User: The target is a thioredoxin family protein from Ignavibacteria.

Target sequence: MYFNISSHQDYSKFISENKFAVVYFSSDDCNVCKVFRPKLAEFLEKNYPSFKLAYLNTEVLKEIAAQLNVFTIPTILFFIDGKEQIRKARFVNFLELHEELERIFNLV

Starting minibinder: MSIVEVAKKEFIREMKKAGLEDEELKKKFMNELVRYIKGIPNLERGIDALKMNIELYKAMGMEDSEEYKEAKVLLPVFKVALKFKKAQ

The predicted pose of the binder on its target:
């Protein structure tokens, strides 16, 4: 299950209300993003359900993407308590993501 | 015979059965196998991650990529590691 961020207010609310937040930066005409989006959601739901997943269209919310230095799609940002902890751009290796998330959860 | 020795033999069998003959990748996995048995905190999640990599890269047309080839070789390694970690 994921939330669509369609405004600056949606973004601010999503980050402030979710201790474990993931924002997926994409666009409607990115074919790679379409393949990756359902896989990311499935991976998080099965293995890391504490993370709430949101989708953000960079063509609609260009200012937020720029402020976060998101210059390519797909890009995934993981936040804990509103602070960026993991950034994956262009290419996502789920094994590497798993190892990074395990390290973070073993610390908290 | 030690668990590591058994896992290495089973890994070699699984690599041959899968048709994975890249010697550089084989050497990499043999060097990493002990670490995978003892150092991976959640091998089930790791296996799921590798399956996701394989499905994703195939859907993206990346069967010739190093990333896809690595995932295809690592999946049986993790399955062997899980089998022998549970035997401990």
């Amino acid at each position: 299950m994921y939330f669509n961020i369609s405004s600056h207010q949606d973004y601010s609310k999503f980050i402030s209300e979710n201790k474990f937040a993931v924002v997926y930066f994409s666009s409607d005409d990115c074919n790679v993003c379409k393949v990756f989006r359902p896989k990311l959601a499935e991976f998080l739901e099965k293995n890391y359900p504490s993370f709430k997943l949101a989708y953000l269209n960079t063509e609609v919310l260009k200012e937020i993407a720029a402020q976060l230095n998101v210059f390519t799609i797909p890009t995934i940002l993981f936040f804990i308590d509103g602070k960026e902890q993991i950034r994956k751009a262009r290419f996502v290796n789920f094994l590497e993501l798993h190892e990074e998330l395990e390290r973070i959860f073993n610390l908290v | 015979m030690s668990i590591v020795e058994v896992a290495k033999k089973e890994f070699i069998r699984e690599m041959k059965k899968a048709g994975l003959e890249d010697e550089e990748l084989k050497k990499k996995f043999m060097n990493e196998l002990v670490r995978y048995i003892k150092g991976i905190p959640n091998l089930e999640r790791g296996i799921d991650a590798l399956k996701m990599n394989i499905e994703l890269y195939k859907a993206m047309g990346m069967e010739d990529s190093e990333e896809y080839k690595e995932a295809k070789v690592l999946l049986p390694v993790f399955k062997v590691a899980l089998k022998f970690k549970k035997a401990q």

All structures and binding outcomes here are computer predictions, not measurements.

Consider G46Y with M52W. Does this raise, lower or preserve binding?

Reply: It sharply lowers predicted binding. In the binder's third helix, G46 grazes the target's L95 and H98, while M52 rests against its E42, F43 and F94. The mutant has no reliable docked structure, so crowding by either large ring is only an inference.

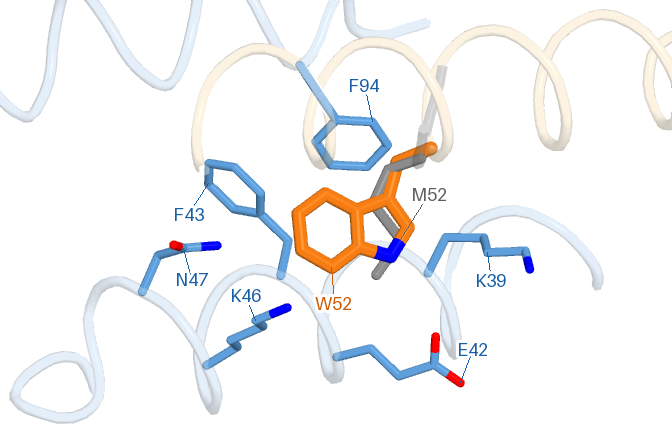
M52W near target E42, F43 and F94, with the old side chain gray, the new one orange and target residues blue. These views use one predicted model apiece and draw its polar contacts as dashes; a bond that most other predictions lack is treated as absent in the text.

User: Is the F11L, M52L mutant a stronger binder than the running best?

Reply: Yes, it is predicted to be stronger, and becomes the running best. L52 keeps target F43 and F94 and trades E42 for K39; compact leucine plausibly suits this aromatic patch. Binder R35 also gains a salt bridge to target E99. Position 11, in the first helix, has no lasting target contact, but could contribute indirectly.

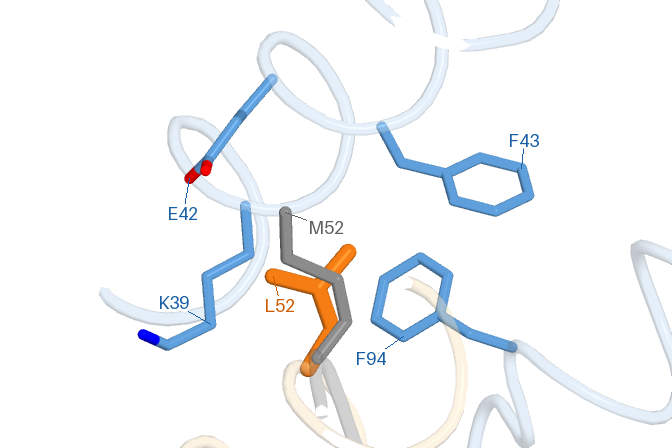
M52L beside target K39, E42, F43 and F94.

User: Should I prioritize N53S with F78M?

Reply: No, predicted binding falls. Binder N53 hydrogen-bonds to target N93 and the backbone of F94, and the shorter serine keeps only the latter bond. In the fourth helix, M78 loses the contact F78 makes with target L95. Either loss could matter.

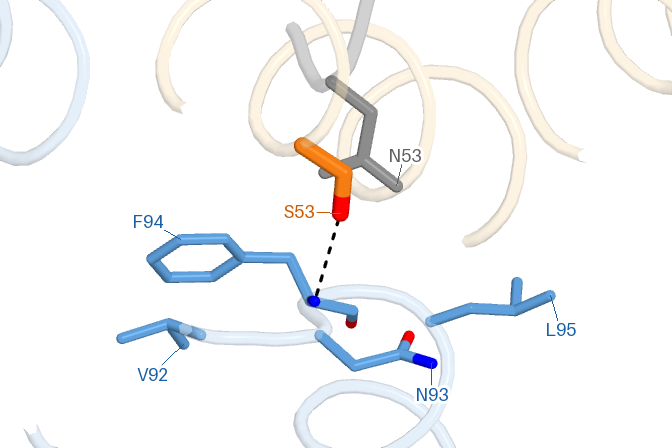
N53S beside target N93 and F94.

User: If we introduced R35N and Y57L, should we expect improvement?

Reply: No, expect a decline. N35, in the binder's second helix, gives up the salt bridge to target E99. L57 touches target F91 but, lacking tyrosine's hydroxyl, loses the hydrogen bond to the V92 backbone.

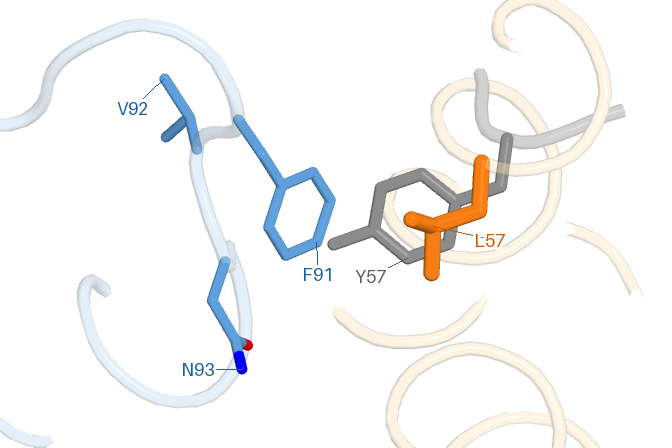
Y57L beside target F91, V92 and N93.

User: What do L52F and Y57H together do to binding?

Reply: They lower it in the prediction. F52 still meets target F43 and F94, but touches E42 instead of K39. H57 only brushes target F91 and V92, probably too short to make tyrosine's backbone hydrogen bond.

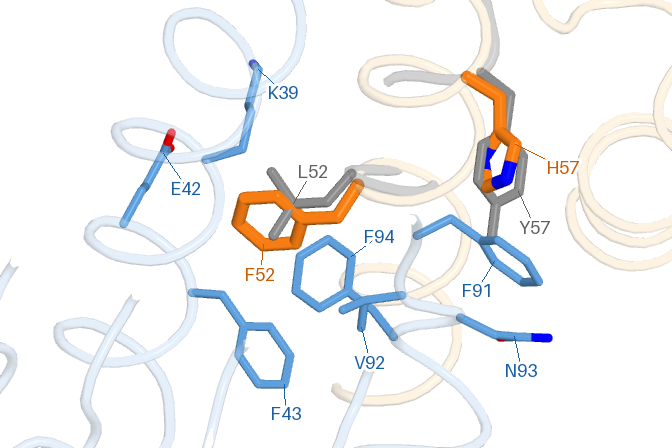
L52F and Y57H near target F43, F91, V92 and F94.

User: Does E21N with L52M bind more strongly than the running best?

Reply: No, it is modelled as weaker. Loop position 21 stays out of contact, and M52 touches the same target residues as leucine, though binder R35 loses its bridge to E99. This fits a preference for leucine without isolating it.

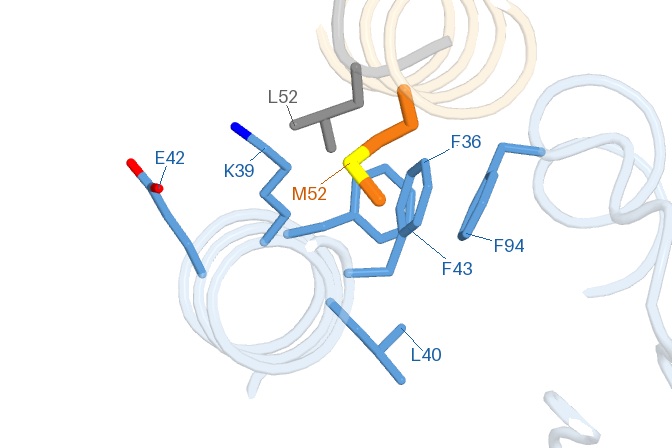
L52M beside target K39, F43 and F94.

User: Is V6E with N53L worth prioritizing?

Reply: No, predicted binding drops steeply. L53 still lies against target N93 and F94, but its hydrocarbon side chain makes neither of asparagine's hydrogen bonds. Position 6 has no steady contact, although a charge there might unsettle the binder's first helix.

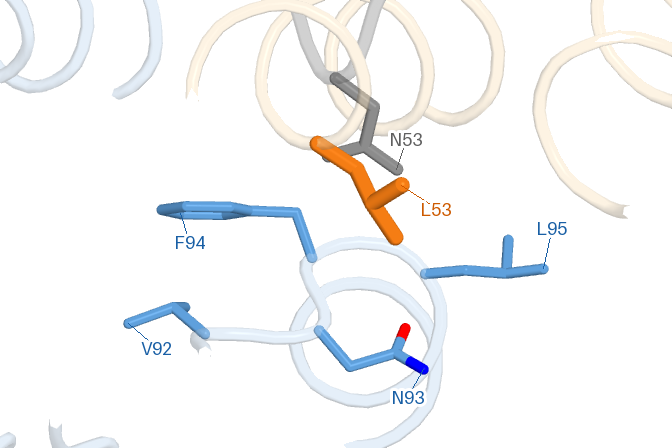
N53L beside target N93 and F94.

User: Would you expect G46Q and L50W to improve the binder?

Reply: No, expect a large decline, with no dependable pose. Binder G46 and L50 both face target L95, with G46 also near H98. Larger side chains may hold the third helix away from that surface.

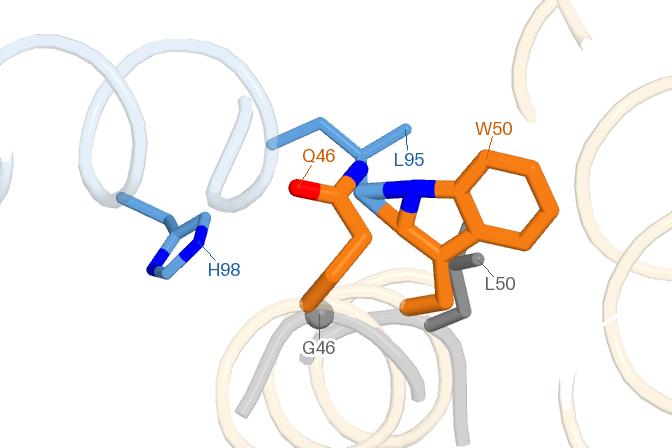
G46Q and L50W near target L95 and H98.

User: Consider N42W with L52I. Which way does binding move?

Reply: Far down, by prediction. In the binder's loop, N42 only grazes target H98, whereas W42 spreads across L95, H98 and E99. I52 keeps leucine's partners, though its branching near the backbone suits helices less well. Binder R35 loses its bridge to E99, but the contacts hardly explain so large a fall.

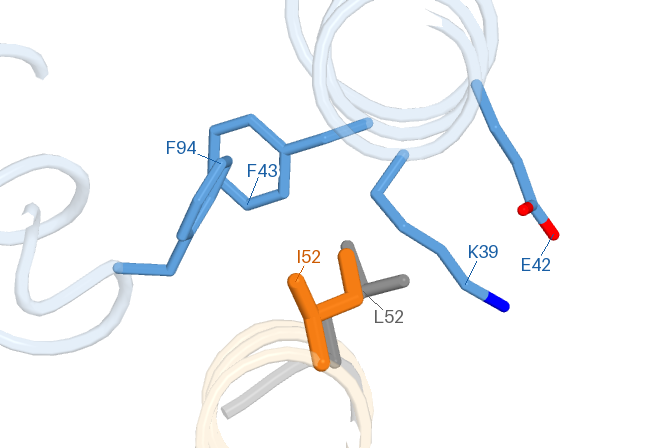
L52I beside target K39, F43 and F94.

User: Is the I40L, M62W mutant stronger than the running best?

Reply: No, it is predicted to be weaker. Both are loop mutations. W62 adds target F36 to methionine's contact with F91, but L40 loses isoleucine's hold on target L95, H98 and E99, which may outweigh that gain.

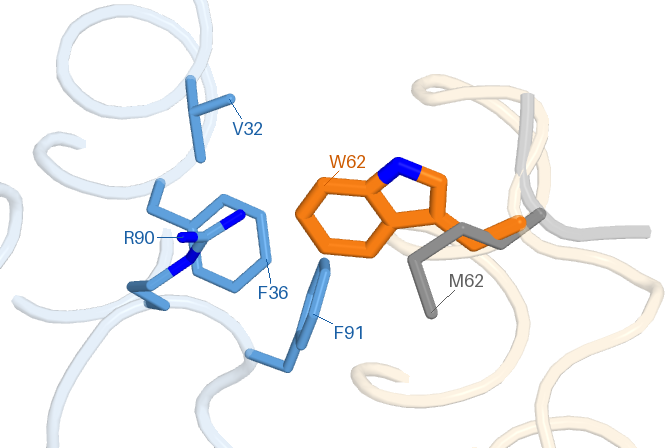
M62W beside target F36 and F91.

User: Should A49F with L52S be a priority?

Reply: No, computed binding falls drastically, and no convincing complex forms. Binder A49 nestles against target F94 and L95, where phenylalanine may not fit. Small, polar serine would also cover target F43 and F94 less well than leucine.

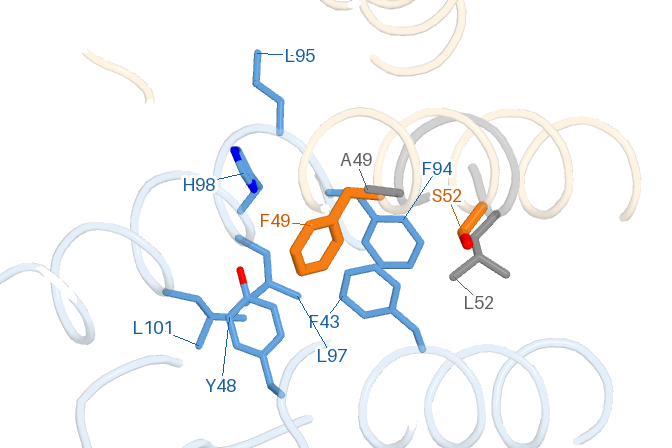
A49F and L52S near target F43, F94 and L95.

User: If we made L50F and Y57R, should the binder improve?

Reply: No, expect a steep decline. F50 still touches target L95, and R57 keeps the hydrogen bond to the V92 backbone, so these contacts leave the drop unexplained. Binder F78 loses L95, perhaps displaced by the new ring.

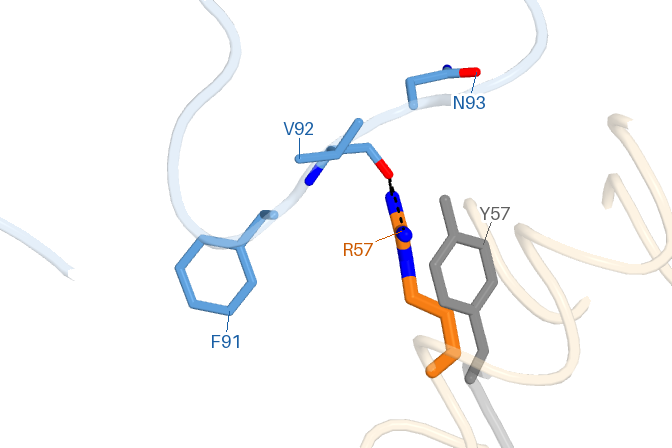
Y57R beside target F91, V92 and N93.

User: Take E32R with L56F. Does binding rise, fall or hold?

Reply: It rises in the prediction, making this the running best. Binder E32 has no steady contact, whereas R32 reaches from the second helix to target L95 and forms a salt bridge with E99. L56 touches only target F36, while F56 adds F91, V92 and F94. Both matching charge and fuller hydrophobic packing could contribute.

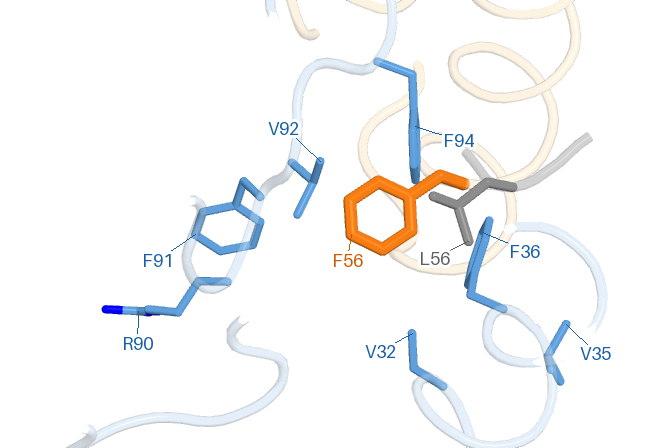
L56F among target F36, F91, V92 and F94.

User: Is G46R with F56L stronger than the running best?

Reply: No, it is predicted to be much weaker. R46 gains salt bridges to target E99 and E102, but glycine's backbone hydrogen bond to H98 goes, as does binder R32's bridge to E99. L56 keeps target F36 and V92 while losing F91 and F94. The new charge pairs apparently cannot make up for a poorer fit.

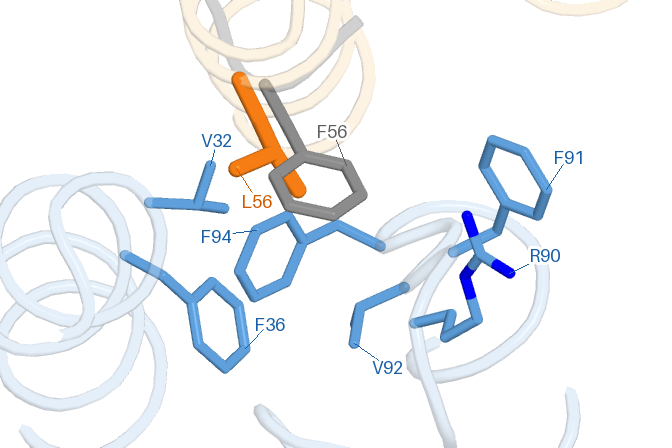
F56L among target F36, F91, V92 and F94.

User: Should I put R32F with A59K high on my list?

Reply: No, modelled binding falls. F32 touches target E99 but cannot pair with its charge, and loses L95. In the third helix, K59 swaps alanine's contact with target F36 for V35, bringing a charge to a hydrophobic edge.

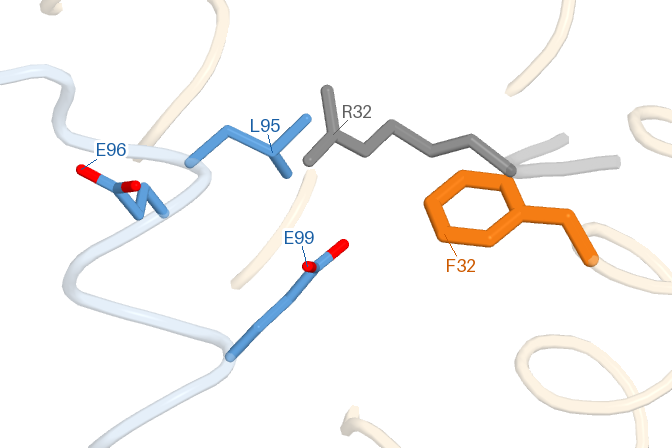
R32F beside target L95, E96 and E99.

User: Should we expect an improvement from E55M and E67Q?

Reply: No, expect no meaningful change, so the running best stands. M55 keeps target K39 and adds F36, while Q67, in the fourth helix, touches target N93 just as glutamate does. Neither binder charge appears essential.

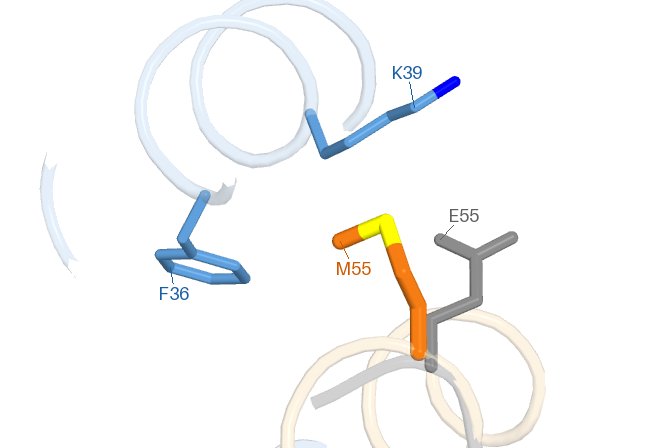
E55M beside target F36 and K39.

User: Consider R45A with E67P. Does this raise, lower or preserve binding?

Reply: It raises predicted binding, and the mutant becomes the running best. A45, early in the third helix, keeps target N47 and H98 but gives up arginine's Y48 contact, hydrogen bond to the N47 backbone and salt bridge to E102. P67 still touches target N93. The contacts do not explain the gain; alanine might let the helix settle closer, or proline might stiffen the binder.

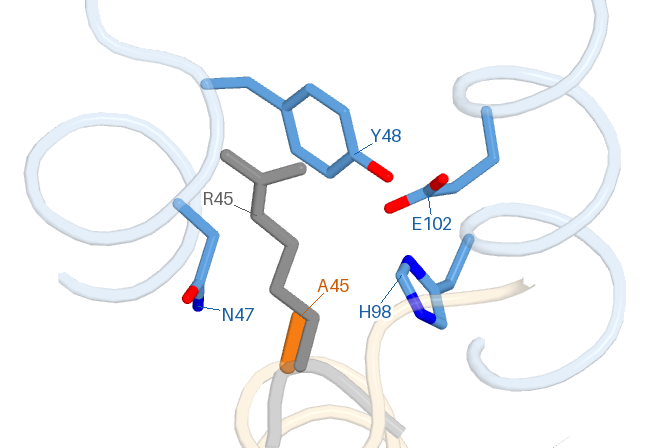
R45A beside target N47, Y48, H98 and E102.

User: Which design is best overall, and what does this target want?

Reply: That last mutant, carrying F11L, E32R, R45A, M52L, L56F and E67P. It is predicted to bind far better than the start, with a confidently modelled interface.

Final sequence: MSIVEVAKKELIREMKKAGLEDEELKKKFMNRLVRYIKGIPNLEAGIDALKLNIEFYKAMGMEDSEPYKEAKVLLPVFKVALKFKKAQ

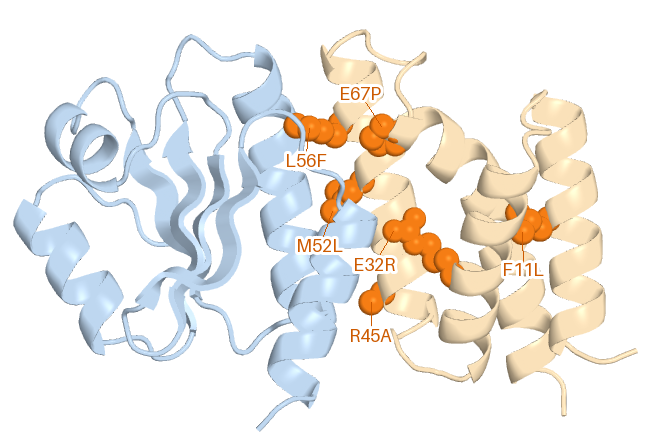
The final complex, with the target pale blue, the binder pale orange and side chains that differ from the start as orange spheres.

The predictions favor a binder whose third helix covers the target's hydrophobic face: leucine at 52 against F36, F43 and F94, phenylalanine at 56 among F36, F91, V92 and F94, and A49 and L50 against L95. Beside these, they favor asparagine at 53 to hydrogen-bond with target N93 and the F94 backbone, and tyrosine at 57 to bond with the F91 and V92 backbone. At the edges, binder R32 and Y36 engage target E99, and binder D48 pairs with target K46.

They favor keeping binder positions 45, 46 and 49 small, and disfavor aromatic rings at 50 and 52 or replacing N53 and Y57. Extra contacts and salt bridges are no guarantee of a gain. Because the mutations come in pairs, each single-position preference remains an inference.